The target is an Fe2OG dioxygenase domain-containing protein from Bradyrhizobium, and the starting design is a 63-residue minibinder that cannot be placed on it with any confidence. All structures and effects on binding described here come from computation, not from experiment.

Target sequence: MARAMKDKSCLLSEEVLTKYRIELLVKGSVVIAPQMLFTQDDIARIDQLQAEIPEEEVREGDAGDLHSVFVQRVRVDPPGHAPSNVSGTASGQIMELLESRDRSFALRKIFGASADYVVRRCQMHRMPPGSFIGIHLDAASDPDFEYSVIVQLARDFDGGEFVVYPTGYEQHVFRPPFGAVLVTTCKVRHEVKPVSSGERRSLVYFCSKRSGVNRRIIEGSNARP

Starting design: MRALRVRSPPGSSIDAELTLRLDDDGDPVETELSGEVDADDPALERLIERALQALLDDAERRR

In silico complex, binder last:
């Protein structure tokens, strides 16, 4: 029967969406329970498709922040260019899954957006022991990023906490379980702490109301002698 | 543990009250909304902005 599709839509009532919206606004970040936005079948399909996407090691973020993470790029938004999918059918299929009507509607409500959003960047992270993502603001990558969405794809790992710093000295620590989704405003600094055992894996994408070119200014992009 | 309660202002299109429950450091650890409001209603965002301002005002008084 098609019970799983109807169960998902029933779980995302207006009351539930409003509760998530409130927590996002108050805390800057919210953990959406497993199965609410992504089903187990969705997670399994993402995991199957990611095997076809090339992986690269990244040691530095867009702001020069230190990283140690393996990245598979799905949609990229380099400075001066509009967002675009990387080549290959797997990237397009991942984006279709992320941009499904029901999921896009739920996220728009949680963002409190009066208009549709666009996904400006999407990538997957693999974080074996010793890996980390240093403190940064997502606006350093693209000033139009408004919200990040992180899908937890790993079941068992230690360390790798997601930490947000709304005031620079205060912190909130998140450990979303497998299949949960962490939504965060791009206005707060955050990091992923070092992984101590197992492997952290996630799909991360960045949403905005603006669909145009990435307006990021790169130091040294001006002509030099 | 303390609570800050913020109500919709008179004349608002919604009739709601947001309660922020604070820990010993003054950080909100629990939120509760009384009243029915749609997630994307602009009045909800305005109510939450008032609550966040109240939280900032509270922090300044305690320091």
């Amino acid at each position: 029967m098609a019970r799983a599709m109807k169960d998902k839509s029933c779980l995302l009532s207006e009351e539930v969406l409003t509760k998530y919206r409130i927590e996002l606004l108050v805390k800057g970040s919210v953990v959406i329970a497993p199965q609410m936005l992504f089903t187990q079948d969705d997670i399994a399909r993402i995991d199957q498709l990611q095997a076809e996407i090339p992986e690269e090691e990244v040691r530095e973020g867009d702001a020069g922040d230190l990283h140690s993470v393996f990245v598979q790029r799905v949609r990229v938004d380099p400075p001066g260019h509009a967002p675009s999918n990387v080549s290959g059918t797997a990237s397009g299929q991942i984006m279709e899954l992320l941009e499904s009507r029901d999921r896009s509607f739920a996220l728009r409500k949680i963002f409190g957006a009066s208009a549709d959003y666009v996904v400006r960047r999407c990538q997957m992270h693999r974080m074996p022991p010793g890996s980390f993502i240093g403190i940064h603001l997502d606006a350093a990558s693209d000033p139009d990023f408004e919200y990040s969405v992180i899908v937890q794809l790993a079941r068992d790992f230690d360390g790798g906490e997601f930490v947000v710093y709304p005031t620079g000295y205060e912190q909130h620590v998140f450990r979303p379980p497998f299949g949960a989704v962490l939504v965060t405003t791009c206005k707060v600094r955050h990091e992923v702490k070092p992984v101590s055992s197992g492997e952290r894996r996630s799909l991360v994408y960045f949403c905005s109301k603006r669909s145009g070119v990435n307006r990021r200014i790169i130091e040294g992009s001006n002509a030099r002698p | 543990m303390r609570a800050l309660r913020v109500r919709s202002p008179p004349g608002s299109s919604i009739d709601a009250e947001l309660t922020l429950r604070l820990d010993d450091d003054g950080d909100p650890v629990e939120t509760e909304l009384s009243g029915e409001v749609d997630a994307d209603d602009p009045a909800l965002e305005r109510l939450i902005e008032r609550a966040l301002q109240a939280l900032l005002d509270d922090a300044e008084r305690r320091r």

Each variant is built on and compared with the template, the best design up to that point. Mutations always refer to the binder.

## Variant 1: T31I

T31I, in the binder's third strand, is predicted to be neutral. Isoleucine keeps threonine's branching and gives up its hydroxyl, but neither design has a reliable binding mode, so there are no contacts to compare. The starting design remains the template.

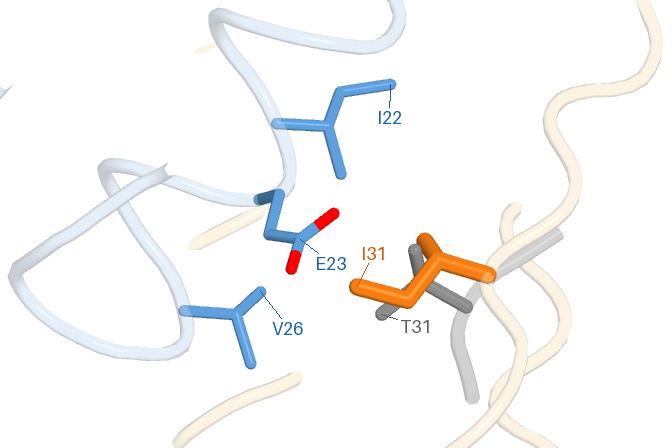
T31I is shown with the old side chain in gray, the new one in orange, and target Ile22, Glu23 and Val26 in blue. Dashes in these pictures mark polar contacts in a single prediction; the description keeps to bonds found in a majority of the models.

## Variant 2: E45D

With E45D, in the first helix, the variant far outperforms the template in silico. Where the Glu45 design has no settled placement, Asp45 forms a salt bridge with target Arg21. The charge is unchanged, so the shorter, less flexible side chain may simply present its carboxylate better to the arginine. E45D is carried forward.

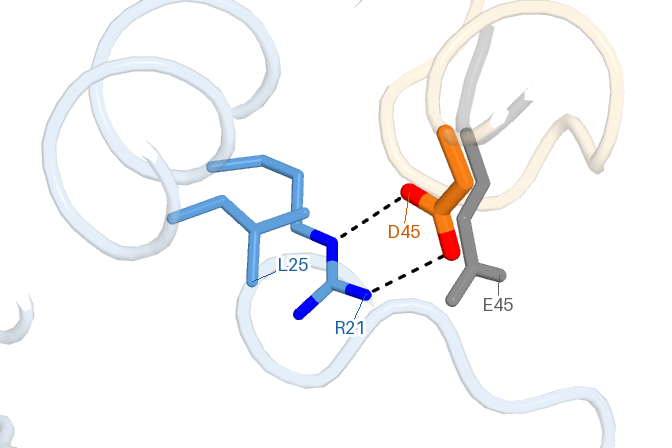
E45D is shown with target Arg21 and Leu25.

## Variant 3: D38W

The loop mutation D38W comes out far behind in the prediction. Asp38 rests against target Glu14 despite their like charges, and Trp38 keeps that contact without the repulsion. The contacts therefore do not explain the loss, although the bulky indole may be hard for this loop to accommodate.

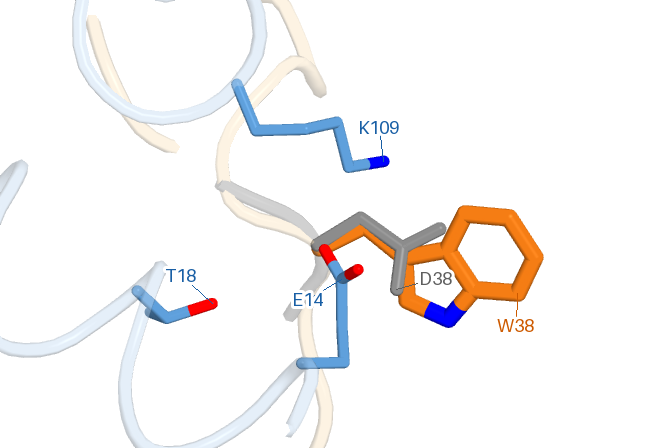
D38W is shown with target Glu14, Thr18 and Lys109.

## Variant 4: V37A/D40L

V37A/D40L, in the same loop, is predicted to be strongly deleterious. In the template, Val37 makes a backbone hydrogen bond to target Thr18. Asp40, though near the like charge of target Glu14, forms salt bridges with target Arg108 and Lys109 and lies against Lys109 and Gly112.

Neither new residue holds a steady contact, and the binder shifts. Its Thr31 loses a backbone hydrogen bond to target Lys19, while its Asp38 and Ala39 leave target Glu14 and Leu17, respectively. Removing an acid from a basic patch is a plausible cause, but the two mutations are not separated here.

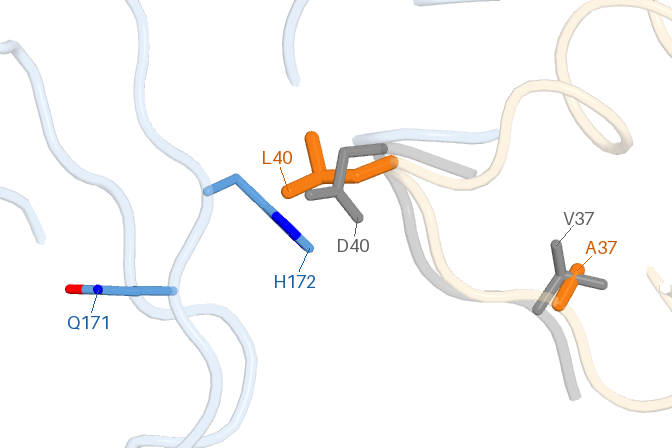
V37A/D40L is shown with target Gln171 and His172, the old binder superimposed on the new pose.

## Variant 5: L33S

The third-strand variant L33S underperforms in silico. Leu33 packs against target Ile22, whereas the small, polar serine only grazes it, and the backbone hydrogen bond from binder Thr31 to target Lys19 also disappears. The leucine probably helps seat the strand by covering a hydrophobic part of the target helix.

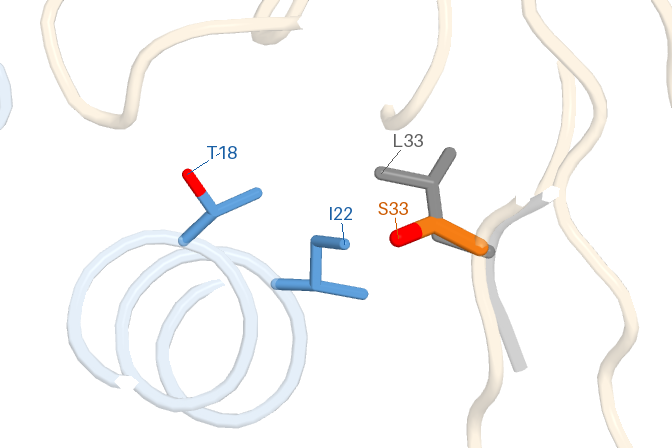
L33S is shown with target Thr18 and Ile22.

## Variant 6: T31K

T31K falls far behind the template in the prediction. Thr31 hydrogen-bonds to target Lys19, through the backbone as well as a side chain, and sits against Ile22 and Val26. Lys31 keeps the packing and gains a salt bridge with target Glu23, but loses the Lys19 bonds and brings its charge close to target Lys27.

Binder Leu20 also comes off target Val26, and binder Leu44 off target Ile22. The new ion pair apparently cannot make up for the disturbed fit around it.

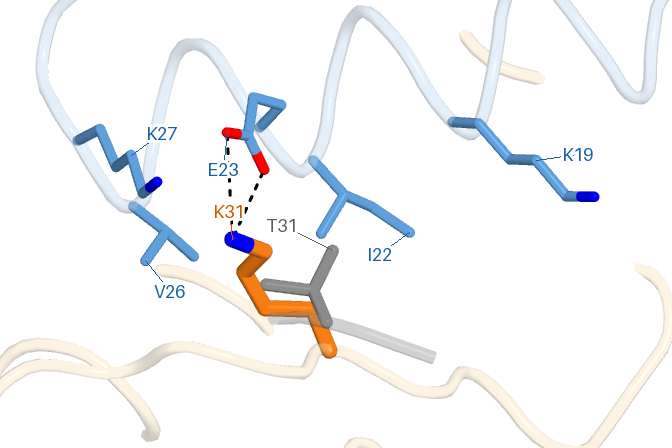
T31K is shown with target Lys19, Ile22, Glu23, Val26 and Lys27.

## Variant 7: D40F

Back in the loop, D40F is predicted to be deleterious. The salt bridges from Asp40 to target Arg108 and Lys109 are gone, and the binder docks differently, with Phe40 against target Gln171 and His172. This suggests that the aspartate anchors the loop at the basic patch in a way an uncharged ring cannot.

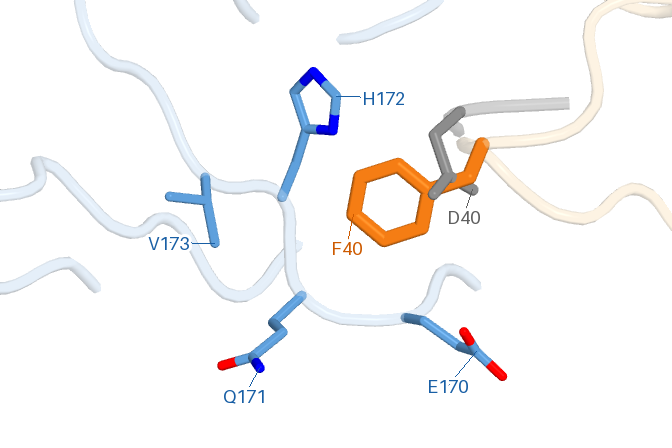
D40F is shown with target Glu170, Gln171, His172 and Val173, the old binder superimposed on the new pose.

## Variant 8: D38K

The charge reversal D38K comes out about level in the prediction and is not retained. Lys38 lies against target Glu14 as Asp38 does, without forming a salt bridge. Since relieving the like-charge pairing brings no gain, charge seems to matter little at this position.

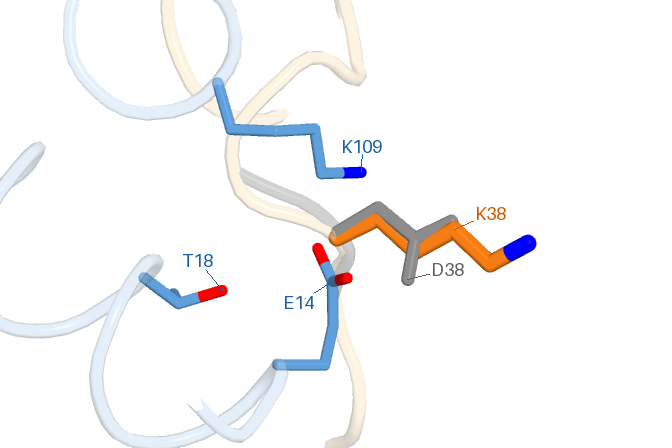
D38K is shown with target Glu14, Thr18 and Lys109.

## Variant 9: T31V

T31V underperforms the template in silico. Valine has nearly the shape of threonine, with a methyl in place of the hydroxyl. The binder nevertheless adopts another orientation, in which Val31 touches target Leu25 and Val26 and has neither the hydrogen bonds to Lys19 nor the contact with Ile22. The hydroxyl thus appears to help hold the strand in position along the target helix.

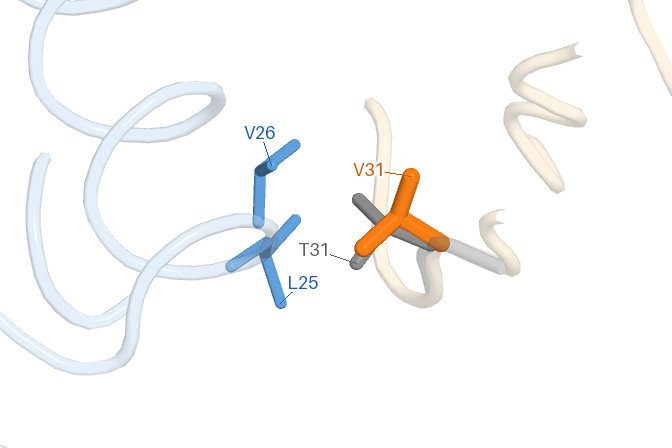
T31V is shown with target Leu25 and Val26, the old binder superimposed on the new pose.

## Variant 10: I48F/L52M

The first-helix pair I48F/L52M comes out behind in the prediction. In the template, Ile48 covers target Ile22 and Leu25, and Leu52 covers Val26. The variant sits differently, with Phe48 against target Lys19, Ile22, Glu23, Val26 and Lys27, and Met52 against Glu15, Thr18 and Lys19.

Many of these new partners are charged or polar, so a well-matched hydrophobic fit may have been traded for a poorer one. Neither mutation can be singled out.

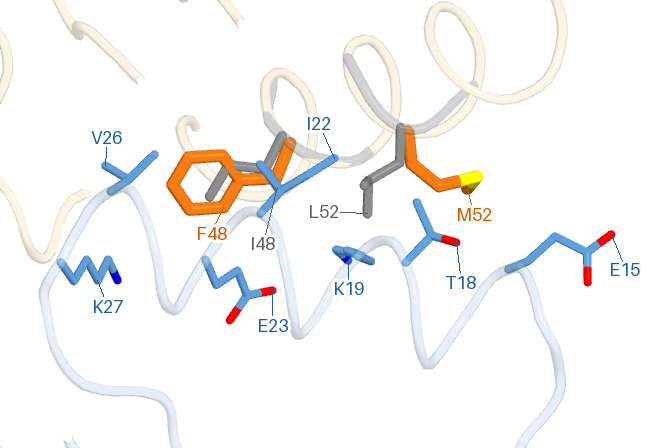
I48F/L52M is shown with target Glu15, Thr18, Lys19, Ile22, Glu23, Val26 and Lys27, the old binder superimposed on the new pose.

## Variant 11: R21W/E32D

R21W/E32D, in the second and third strands, is predicted to be beneficial. Binder position 21 has no lasting contact with the target as either arginine or tryptophan, and position 32 only brushes target Lys19 as either acid. The one change elsewhere brings binder Glu30 near the like charge of target Glu23. These contacts do not account for the gain, nor can it be assigned to one mutation. Both enter the template.

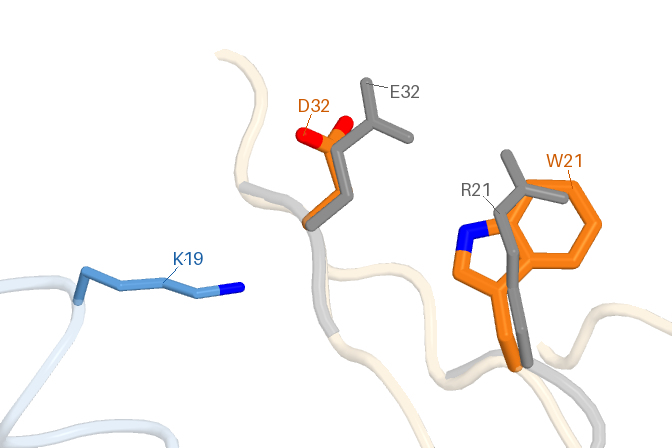
R21W/E32D is shown with target Lys19.

## Variant 12: D40E

D40E underperforms by a wide margin in silico. Glu40 keeps the negative charge but not the salt bridges of Asp40 with target Arg108 and Lys109, making only glancing contact with His172 and Val173. Binder Leu44 also loses its packing against target Arg21. Charge alone is apparently insufficient here, and the extra methylene may put the carboxylate out of position.

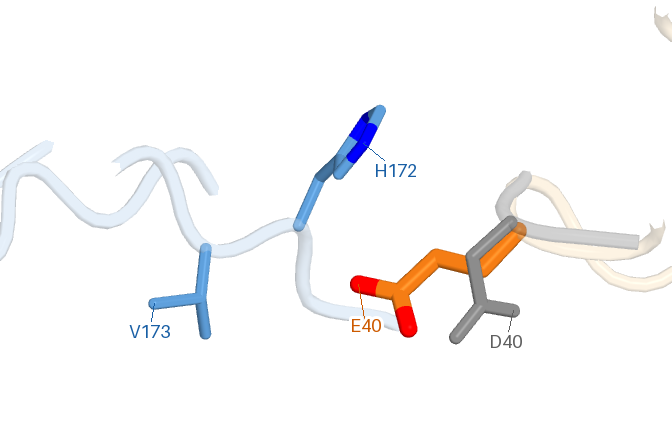
D40E is shown with target His172 and Val173, the old binder superimposed on the new pose.

## Variant 13: L55R

L55R, in the first helix, comes out ahead in the prediction. Leu55 makes no consistent contact with the target, whereas Arg55 forms a salt bridge with Glu170 in a target loop. The long, basic side chain probably extends the interface to an acid that leucine cannot engage. This variant becomes the template.

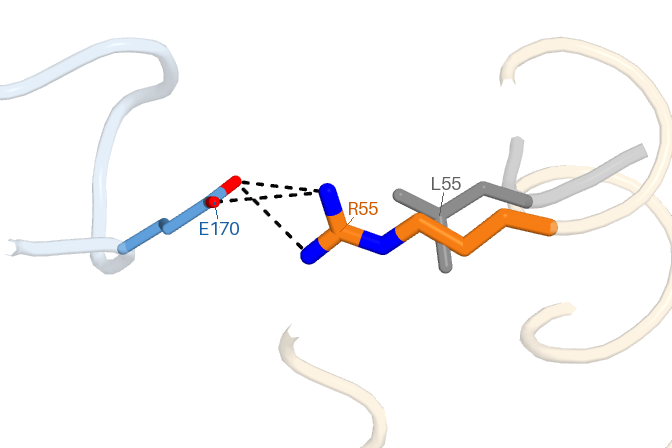
L55R is shown with target Glu170.

## Variant 14: A39G

The loop mutation A39G is predicted to be highly deleterious. Ala39 makes backbone hydrogen bonds to target Glu14 and Thr18 and nestles against Leu17, Thr18 and Lys109. Gly39 keeps only the bond to Glu14.

Its binder neighbors suffer too: Val37 loses its hydrogen bond to target Thr18, Asp38 its packing against target Glu14, and Asp40 its salt bridge with target Arg108. The alanine methyl likely both fills a small niche and restrains a loop that glycine leaves too flexible.

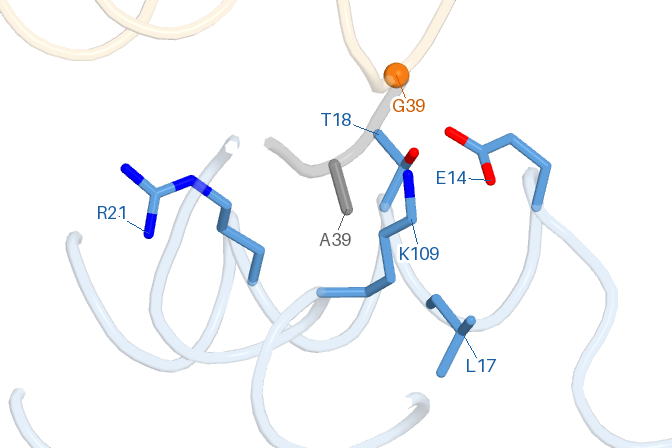
A39G is shown with target Glu14, Leu17, Thr18, Arg21 and Lys109.

## Variant 15: D38P

D38P performs on a par with the template in silico and is not kept. In place of the contact between Asp38 and target Glu14, Pro38 lightly touches Glu14, Thr18 and Lys109, while binder Leu44 gains packing against target Thr18. As with lysine, the result suggests that the aspartate side chain contributes little here.

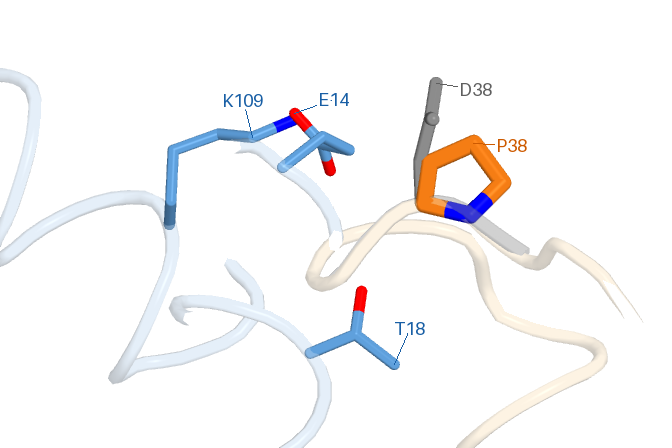
D38P is shown with target Glu14, Thr18 and Lys109.

## Variant 16: T31W

With T31W, the design comes out far behind in the prediction. In this template, Thr31 hydrogen-bonds to both Lys19 and Glu23 of the target. Trp31 still bonds to Glu23 and lies against Ile22 and Val26, but merely packs against Lys19. Binder Leu18 and Leu52 lose their contacts with target Ile22 and Val26, respectively. Like lysine and valine, tryptophan forfeits the Lys19 hydrogen bonds, and its bulk may also push neighboring side chains off the helix.

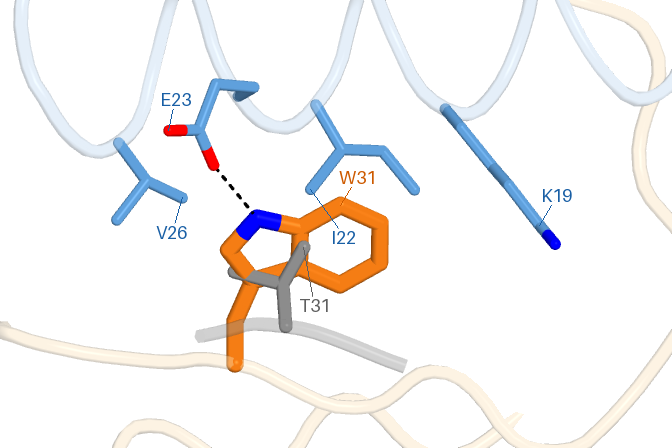
T31W is shown with target Lys19, Ile22, Glu23 and Val26.

## The final design

The best design is variant 13, which carries R21W/E32D/E45D/L55R. It far outperforms the starting design in silico, and its interface is predicted with confidence.

Final sequence: MRALRVRSPPGSSIDAELTLWLDDDGDPVETDLSGEVDADDPALDRLIERALQARLDDAERRR

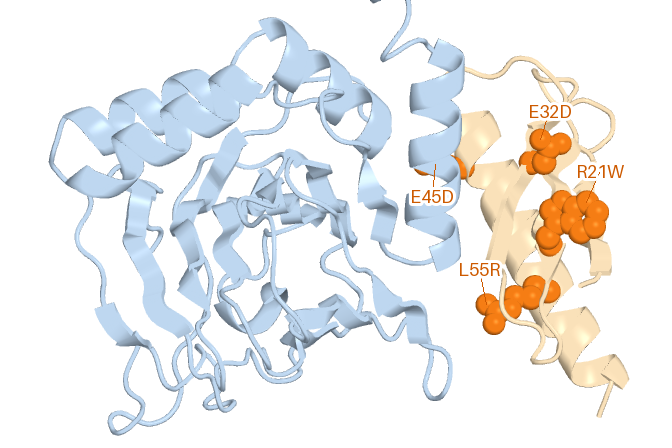
The whole final complex is shown with the target in pale blue, the binder in pale orange, and the side chains that differ from the start as orange spheres.

## What the target wants from a binder

The predictions favor a binder that covers Ile22, Leu25 and Val26 on the target helix with aliphatic side chains, here Leu18, Leu20, Leu33, Leu44, Ile48 and Leu52. Within that surface they favor threonine at binder position 31, which is small enough to pack and able to hydrogen-bond to target Lys19 and Glu23. In the binder loop, Val37 and Ala39 supply backbone hydrogen bonds to target Thr18, with the alanine methyl tucked against Leu17.

Around this core, the favored charges are complementary and of suitable length: binder Asp40 for target Arg108 and Lys109, Asp45 for target Arg21, and Arg55 for target Glu170. Binder Trp21 and Asp32 are favored as a pair, for no evident structural reason.

The predictions argue against glutamate at binder positions 40 and 45, hydrophobic residues at 40, glycine at 39, serine at 33, the Phe48/Met52 pair, and lysine, valine or tryptophan at 31. Position 38 tolerates lysine or proline, but not tryptophan.